# Substitutions in a nanobody against a KTSC domain-containing protein

The target is a KTSC domain-containing protein from Hymenobacter.

Target sequence: MQRRPVRSTSLKAVGYEAATQTLEIEYRHGGLVRYAGVPAAIHAALLQLPNKALFVEQVLERGYEREQVRG

Starting nanobody, numbered sequentially along its chain: QVQLQESGGGSVQAGGSLTLSCAASGYTSSILVMGWFRQAPGKENEGVAAIIIRTGATTYADSVKGRFTISRDNAKDTVYLRMNSLKPEDTAIYYCASLDRNSTSVEGFDYWGQGTQVTVSS

Co-folded model of the target and the binder:
């Protein structure tokens, strides 16, 4: 999955695969997390908001199945 | 199936204050996030502030932290943007937008208001 860099103090990059509705968060500390069943609109909103880490915590962590991929 | 209507824009001297309102109507029970965006001439659309409806958590662009406050009136499906210590750089068209939990859009925020002009003169 190809990830794009984002402006955030804790997040390094965000990836999204629309065909599988899989969203991937790469953290600056090295961690990699996947969220399943994420609609394209949720991914687009994440990219538009000024505090992406808050969106991850308040929306992704509460609404979608999570997999720790790395670290 | 959500309509958003902004109000409260206008002209003010630098250092002044304005409060914008955004009233949501229609099928508002599925709104996940409401936010304010702005677009100045020749610039890209910028997220200014947002509120997560279920939790009340708020976020702000660095350029407005400490000066702007987003809040919500739970009884009225209305969000507000209180803007203090306004600067000429805050001059823009301000848009209210909402994200529906059940959105099928690829564009992100599903519903947008028509925009309200804020002009800050020095």
């Amino acid at each position: 999955m190809q990830r794009r860099p984002v402006r955030s103090t804790s997040l390094k990059a965000v990836g999204y695969e629309a065909a599988t509705q899989t969203l991937e968060i790469e953290y600056r500390h090295g961690g990699l997390v996947r969220y399943a069943g994420v609609p394209a609109a949720i991914h687009a909103a994440l990219l538009q908001l000024p505090n992406k880490a808050l969106f991850v915590e308040q929306v992704l962590e509460r609404g979608y199945e999570r997999e720790q991929v790395r670290g | 199936q959500v309509q958003l209507q902004e109000s409260g824009g206008g002209s003010v001297q630098a250092g002044g204050s304005l409060t914008l309102s955004c009233a949501a109507s229609g099928y508002t029970s599925s709104i996940l996030v409401m936010g304010w965006f702005r677009q100045a001439p020749g610039k890209e659309n910028e997220g200014v502030a947002a509120i997560i409806i279920r939790t009340g958590a708020t976020t702000y662009a660095d350029s407005v932290k400490g000066r702007f406050t987003i809040s919500r009136d739970n009884a009225k499906d209305t969000v507000y943007l209180r803007m203090n210590s306004l600067k000429p750089e805050d001059t823009a068209i301000y848009y209210c937008a909402s994200l529906d939990r059940n959105s099928t859009s690829v564009e992100g925020f599903d519903y947008w208001g028509q925009g309200t002009q804020v002009t800050v003169s020095s």

Every structure and binding effect described here is predicted by computation rather than measured.

Round 1. The nanobody receives arginine in place of Asp100 and proline in place of Val106, both in CDR3. It outperforms the starting design in silico and becomes the incumbent. Neither residue at position 100 has a stable contact with the target. Val106 rests against target Ala40, whereas the proline only grazes Ala40 and Ala44. The contacts do not explain the gain; proline may stiffen the loop, but neither substitution is tested alone.

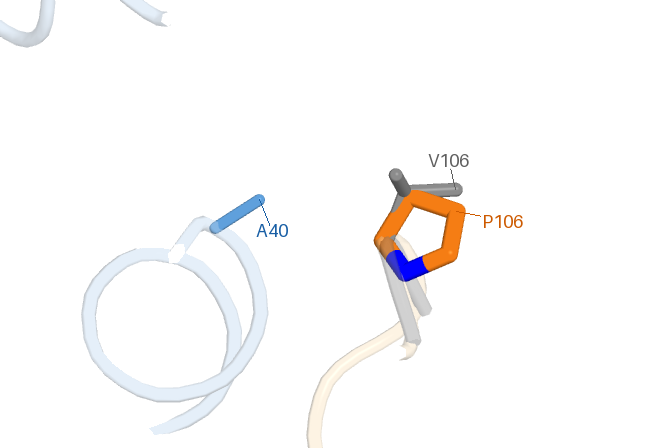
Proline (orange) in place of Val106 (gray), with target Ala40 (blue). The close-ups each come from a single predicted structure, whose polar contacts are dashed; a bond that most other predictions lack is treated as absent in the text.

Round 2. With lysine in place of Thr58 in CDR2 and asparagine in place of Ser105 in CDR3, the design outperforms the incumbent in silico, and both substitutions are kept. Position 58 stays at the fringe of target Leu54. Position 105 gives up a backbone hydrogen bond with target Ala41, and the binder's Thr59 and Leu99 lose packing, so the contacts offer no reason for the improvement.

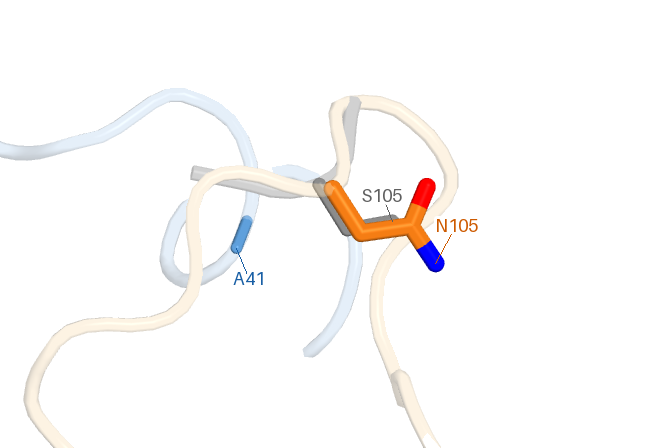
Asparagine in place of Ser105, with target Ala41.

Round 3. Valine in place of Asn105 and glutamine in place of Gly108 give a variant that greatly underperforms in silico and is dropped. In the incumbent, both CDR3 residues touch the target lightly, with Gly108 facing its helical residues Ala41, Ala44, Ala45 and Gln48. The variant has no reliably predicted binding position. Glutamine may be too bulky so near the helix, although valine could share the blame.

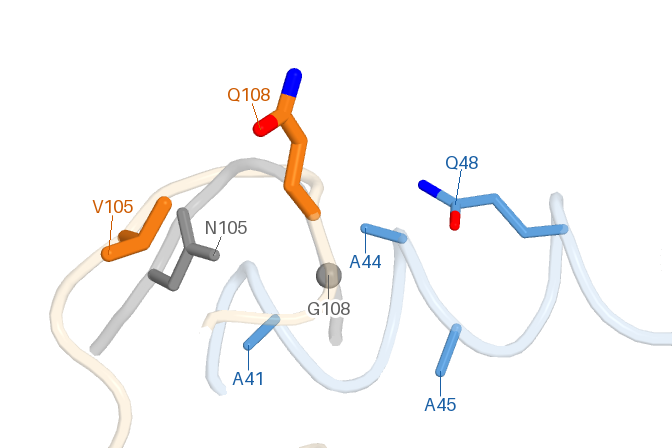
Glutamine in place of Gly108 and valine in place of Asn105, with target Ala41, Ala44, Ala45 and Gln48.

Round 4. CDR3 takes arginine in place of Leu99 and methionine in place of Phe109. In silico the pair underperforms by a wide margin, and the incumbent stands. Leu99 lies near target Ala41, Ile42 and Ala45, while Phe109 sits against Ala45 and Leu49. The variant cannot be placed with confidence, but a new charge and a lost aromatic ring are both plausible liabilities on such a nonpolar surface.

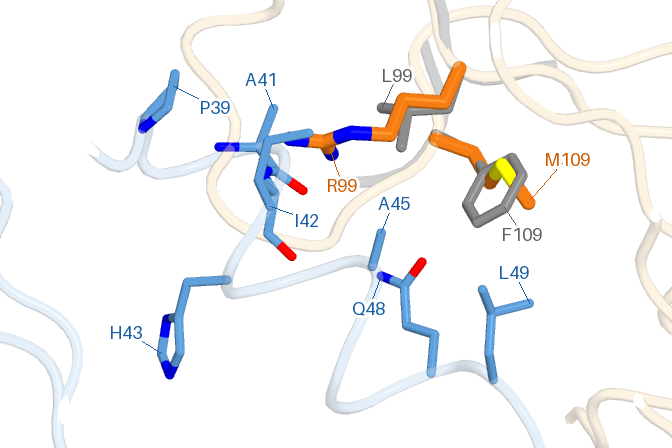
Methionine in place of Phe109 and arginine in place of Leu99, overlaid on the earlier pose, with target residues including Ala41, Ile42, Ala45 and Leu49.

Round 5. A variant with glutamate in place of Thr59 and methionine in place of Leu99 underperforms in silico and is set aside. In CDR2, Thr59 hydrogen-bonds to the backbone of target Pro50; glutamate bonds to that of Asn51 instead and lies against Pro50, Asn51 and Leu54. Methionine firms up the contact with target Ala41, Ile42 and Ala45. The added contact brings no net benefit, perhaps because confining flexible side chains or partly burying a charge is costly.

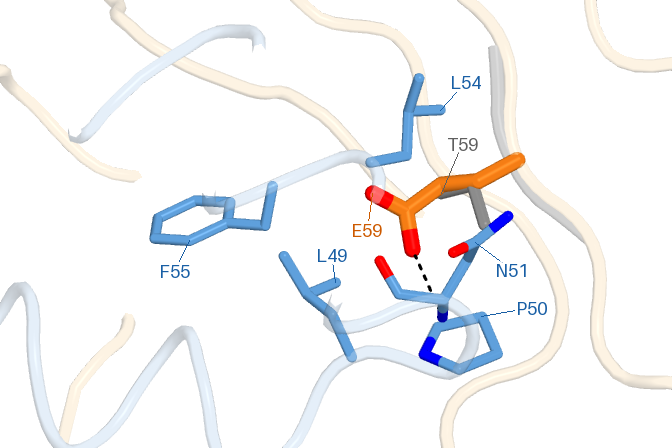
Glutamate in place of Thr59, with target Leu49, Pro50, Asn51, Leu54 and Phe55.

Round 6. Tyrosine goes in place of Arg54 in CDR2, and alanine in place of Phe109 in CDR3. The result underperforms heavily in silico and is discarded. No dependable model of the complex emerges. Since Arg54 has no lasting contact in the incumbent, the likelier cause is removal of the ring that covers target Ala45 and Leu49, though the paired change leaves this unproven.

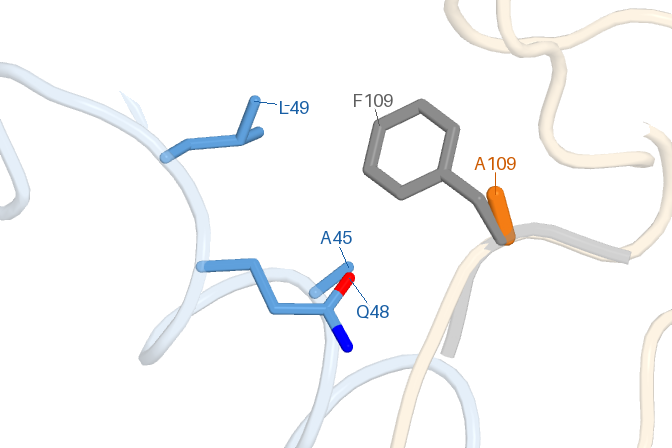
Alanine in place of Phe109, overlaid on the earlier pose, with target Ala45, Gln48 and Leu49.

Round 7. Carrying isoleucine in place of Leu32 in CDR1 and asparagine in place of Gly108, the nanobody underperforms in silico, so neither is retained. Leu32 skims target Ile42 and Val59, whereas isoleucine settles on Pro39 and Ala41. Asn108 keeps only a faint contact with target Gln48. The whole binder shifts: its Ile52, Ala57 and Tyr60 find new contacts, but its Thr55 and Ala57 release target Gln58. Either the branched isoleucine or the added bulk at 108 might force the move.

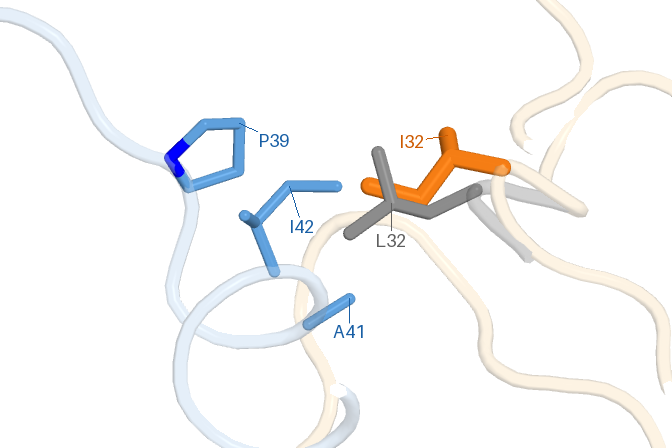
Isoleucine in place of Leu32, the old binder overlaid on the new pose, with target Pro39, Ala41 and Ile42.

Round 8. Valine in place of Met34 and asparagine in place of Glu107 leave the design about level with the incumbent in silico, and are not adopted. Position 34, in CDR1, has no persistent contact either way. Position 107 hydrogen-bonds to target Gln48 through its own backbone, which probably explains why the bond survives a new side chain. The binder's Thr59 regains packing against target Leu54, to no evident advantage.

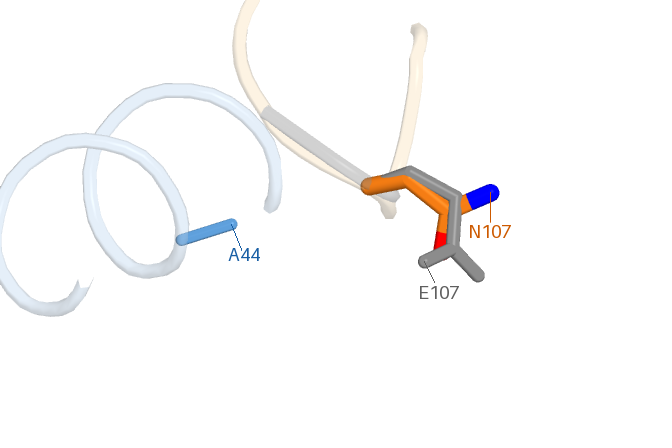
Asparagine in place of Glu107, with target Ala44.

Round 9. The sole substitution is glutamate in place of Thr55, in CDR2. It underperforms in silico, and threonine stays. Threonine hydrogen-bonds to target Gln58 and leans on Arg62. Glutamate touches both and forms a salt bridge with Arg62, but loses the hydrogen bond. The ion pair may not repay that loss and the cost of drawing water away from the charges.

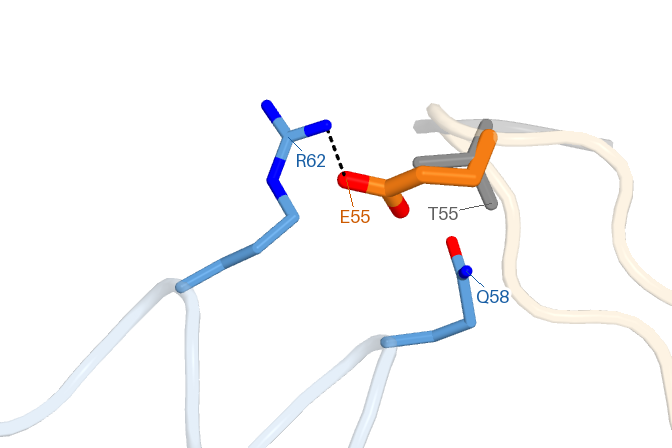
Glutamate in place of Thr55, with target Gln58 and Arg62.

Round 10. Tryptophan in place of Ala50, also in CDR2, outperforms the incumbent in silico and is carried forward. Alanine scarcely reaches target Leu49. Tryptophan spreads across Leu49, Pro50, Leu54 and Phe55 and hydrogen-bonds to the Pro50 backbone. Its indole appears well matched to this site, offering a broad nonpolar face and an NH donor. The binder's Leu32 and Phe37 also gain packing against target Val59 and Leu49 respectively, and its Thr59 bonds to target Asn51, although its Thr55 lets go of target Arg62.

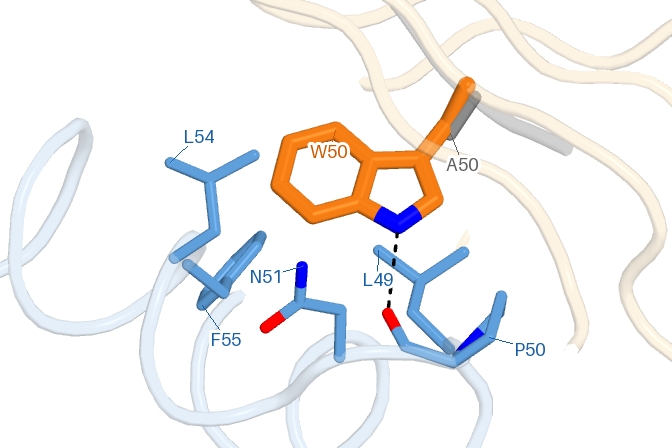
Tryptophan in place of Ala50, with target Leu49, Pro50, Asn51, Leu54 and Phe55.

Round 11. CDR3 receives glycine in place of Ser103 and serine in place of Glu107. This variant outperforms in silico and takes over as incumbent. Position 103 still brushes target Pro39 and Ala41, and the backbone at 107 still bonds to target Gln48. The gains lie elsewhere: binder Leu99 meets target Ala45, and binder Arg101 bonds to the backbone of target Val59 and rests on Gly63. One or both substitutions may let the loop settle more closely.

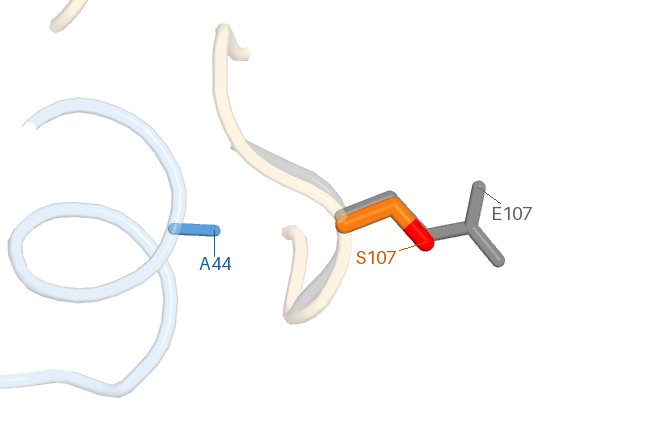
Serine in place of Glu107, with target Ala44.

Round 12. Alanine in place of Trp50 and serine in place of Asn105 restore two starting residues. The variant underperforms sharply in silico and is rejected. Position 105 remains peripheral, but position 50 loses its hydrogen bond and broad packing, retaining only a glancing contact with target Leu49. The binder's Phe37 and Thr59 also disengage from target Leu49 and Asn51. This largely mirrors round 10, pointing to the missing indole.

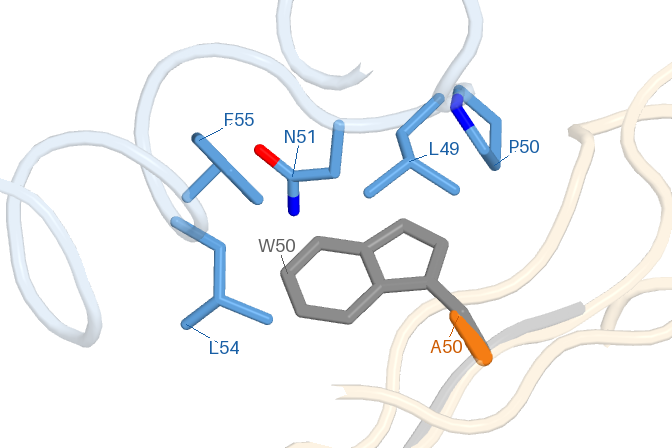
Alanine in place of Trp50, with target Leu49, Pro50, Asn51, Leu54 and Phe55.

Round 13. When alanine in place of Trp50 is paired with isoleucine in place of Pro106, the design again greatly underperforms in silico, leaving the incumbent unchanged. Isoleucine sits more firmly on target Ala40 than proline does. However, the tryptophan's contacts vanish, along with those of framework Phe37 and Ala61 with target Leu49 and Pro50. Extra packing in CDR3 seems unable to compensate.

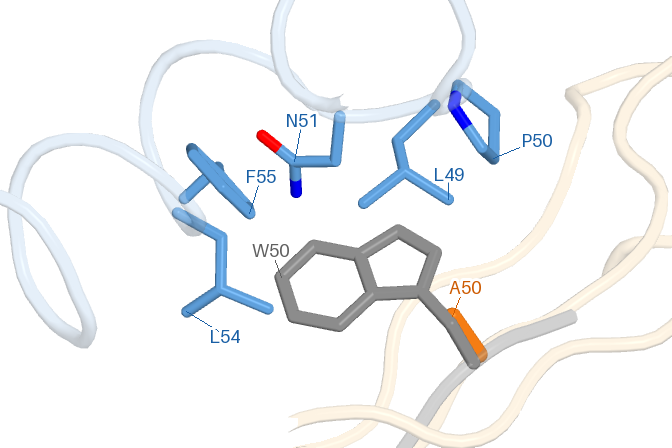
Alanine in place of Trp50, shown beside target Leu49, Pro50, Asn51, Leu54 and Phe55.

Round 14. With isoleucine in place of Leu99, the nanobody underperforms in silico, so leucine remains. In the incumbent, leucine fits against target Ala41, Ile42, Ala45 and Phe55; isoleucine keeps only Ala41 and Ile42. The two are equal in size and similarly hydrophobic, so shape is the probable cause: isoleucine branches nearer the backbone and no longer spans both target helices.

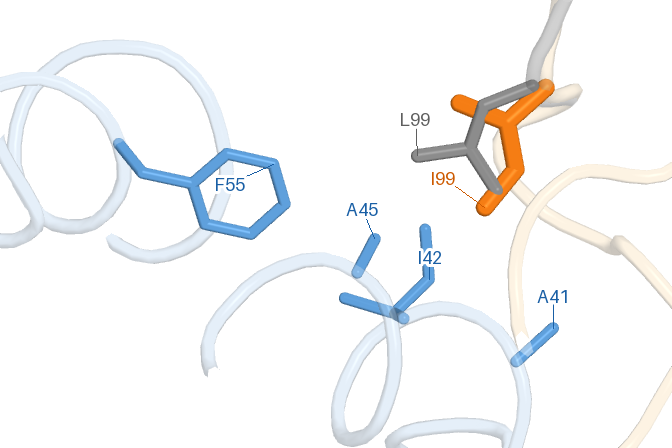
Isoleucine in place of Leu99, with target Ala41, Ile42, Ala45 and Phe55.

Round 15. Threonine in place of Gly108, tried alone, underperforms severely in silico and is not kept. It makes only slight contact with target Ala41, Ala44 and Gln48, and no longer touches Ala45. Further back along CDR3, Arg101 loses its hold on target Val59 and Gly63. As rounds 3 and 7 also suggest, the loop may need glycine's small size or backbone freedom here.

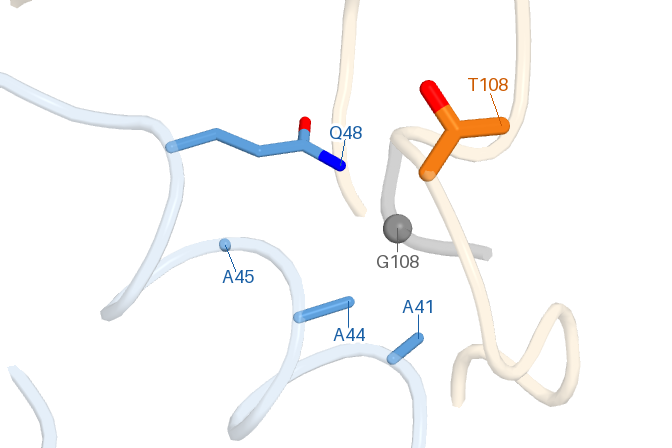
Threonine in place of Gly108, with target Ala41, Ala44, Ala45 and Gln48.

Round 16. Serine in place of Thr104 accompanies aspartate in place of Asn105. In silico the combination underperforms, and the incumbent holds. Both CDR3 positions stay in light contact around target Ala41, while binder Arg101 comes away from target Gly63. A small loop rearrangement is possible, but the local contacts give no clear explanation.

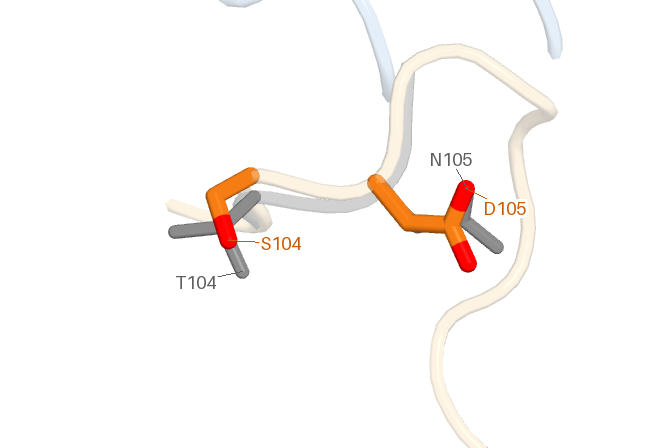
Aspartate in place of Asn105 and serine in place of Thr104, with no target residue near enough to draw.

The best design overall is that of round 11, which far outperforms the starting nanobody in silico and has a confidently predicted interface. Its new residues are Trp50, Lys58, Arg100, Gly103, Asn105, Pro106 and Ser107.

Final sequence: QVQLQESGGGSVQAGGSLTLSCAASGYTSSILVMGWFRQAPGKENEGVAWIIIRTGAKTYADSVKGRFTISRDNAKDTVYLRMNSLKPEDTAIYYCASLRRNGTNPSGFDYWGQGTQVTVSS

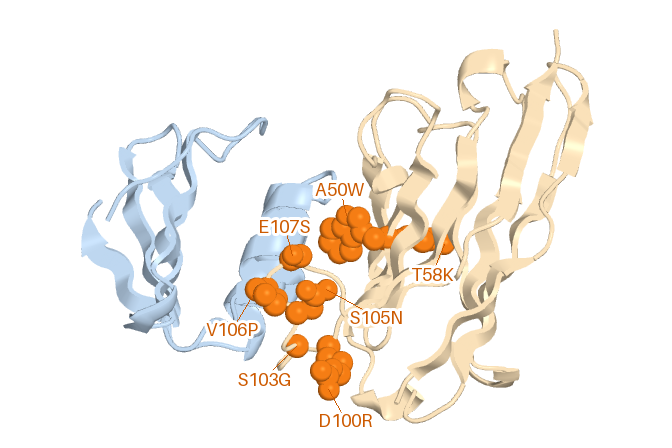
The final complex, with the target pale blue, the binder pale orange and side chains that differ from the start as orange spheres.

Against this target, the predictions favor closely fitted hydrophobic side chains. The clearest case is tryptophan at binder position 50, covering target Leu49, Pro50, Leu54 and Phe55 with support from framework Phe37 and Ala61. Leucine at 99 bridges the two target helices, leucine at 32 meets target Val59, and phenylalanine at 109 covers target Ala45 and Leu49, although positions 32 and 109 are varied only in pairs.

Around this core, the predictions favor small hydrogen-bonding side chains: binder Thr55 for target Gln58, and binder Thr59 for target Asn51. Binder Arg101 engages target Val59, Gly63 and Tyr64, while position 107 reaches target Gln48 through its backbone and appears to accept several polar residues. Glycine is preferred at 108.

The predictions argue against shrinking Trp50 to alanine, adding a side chain at 108, or putting glutamate at 55 or isoleucine at 99. Less directly, they also argue against a charge at 99 and against losing the ring at 109.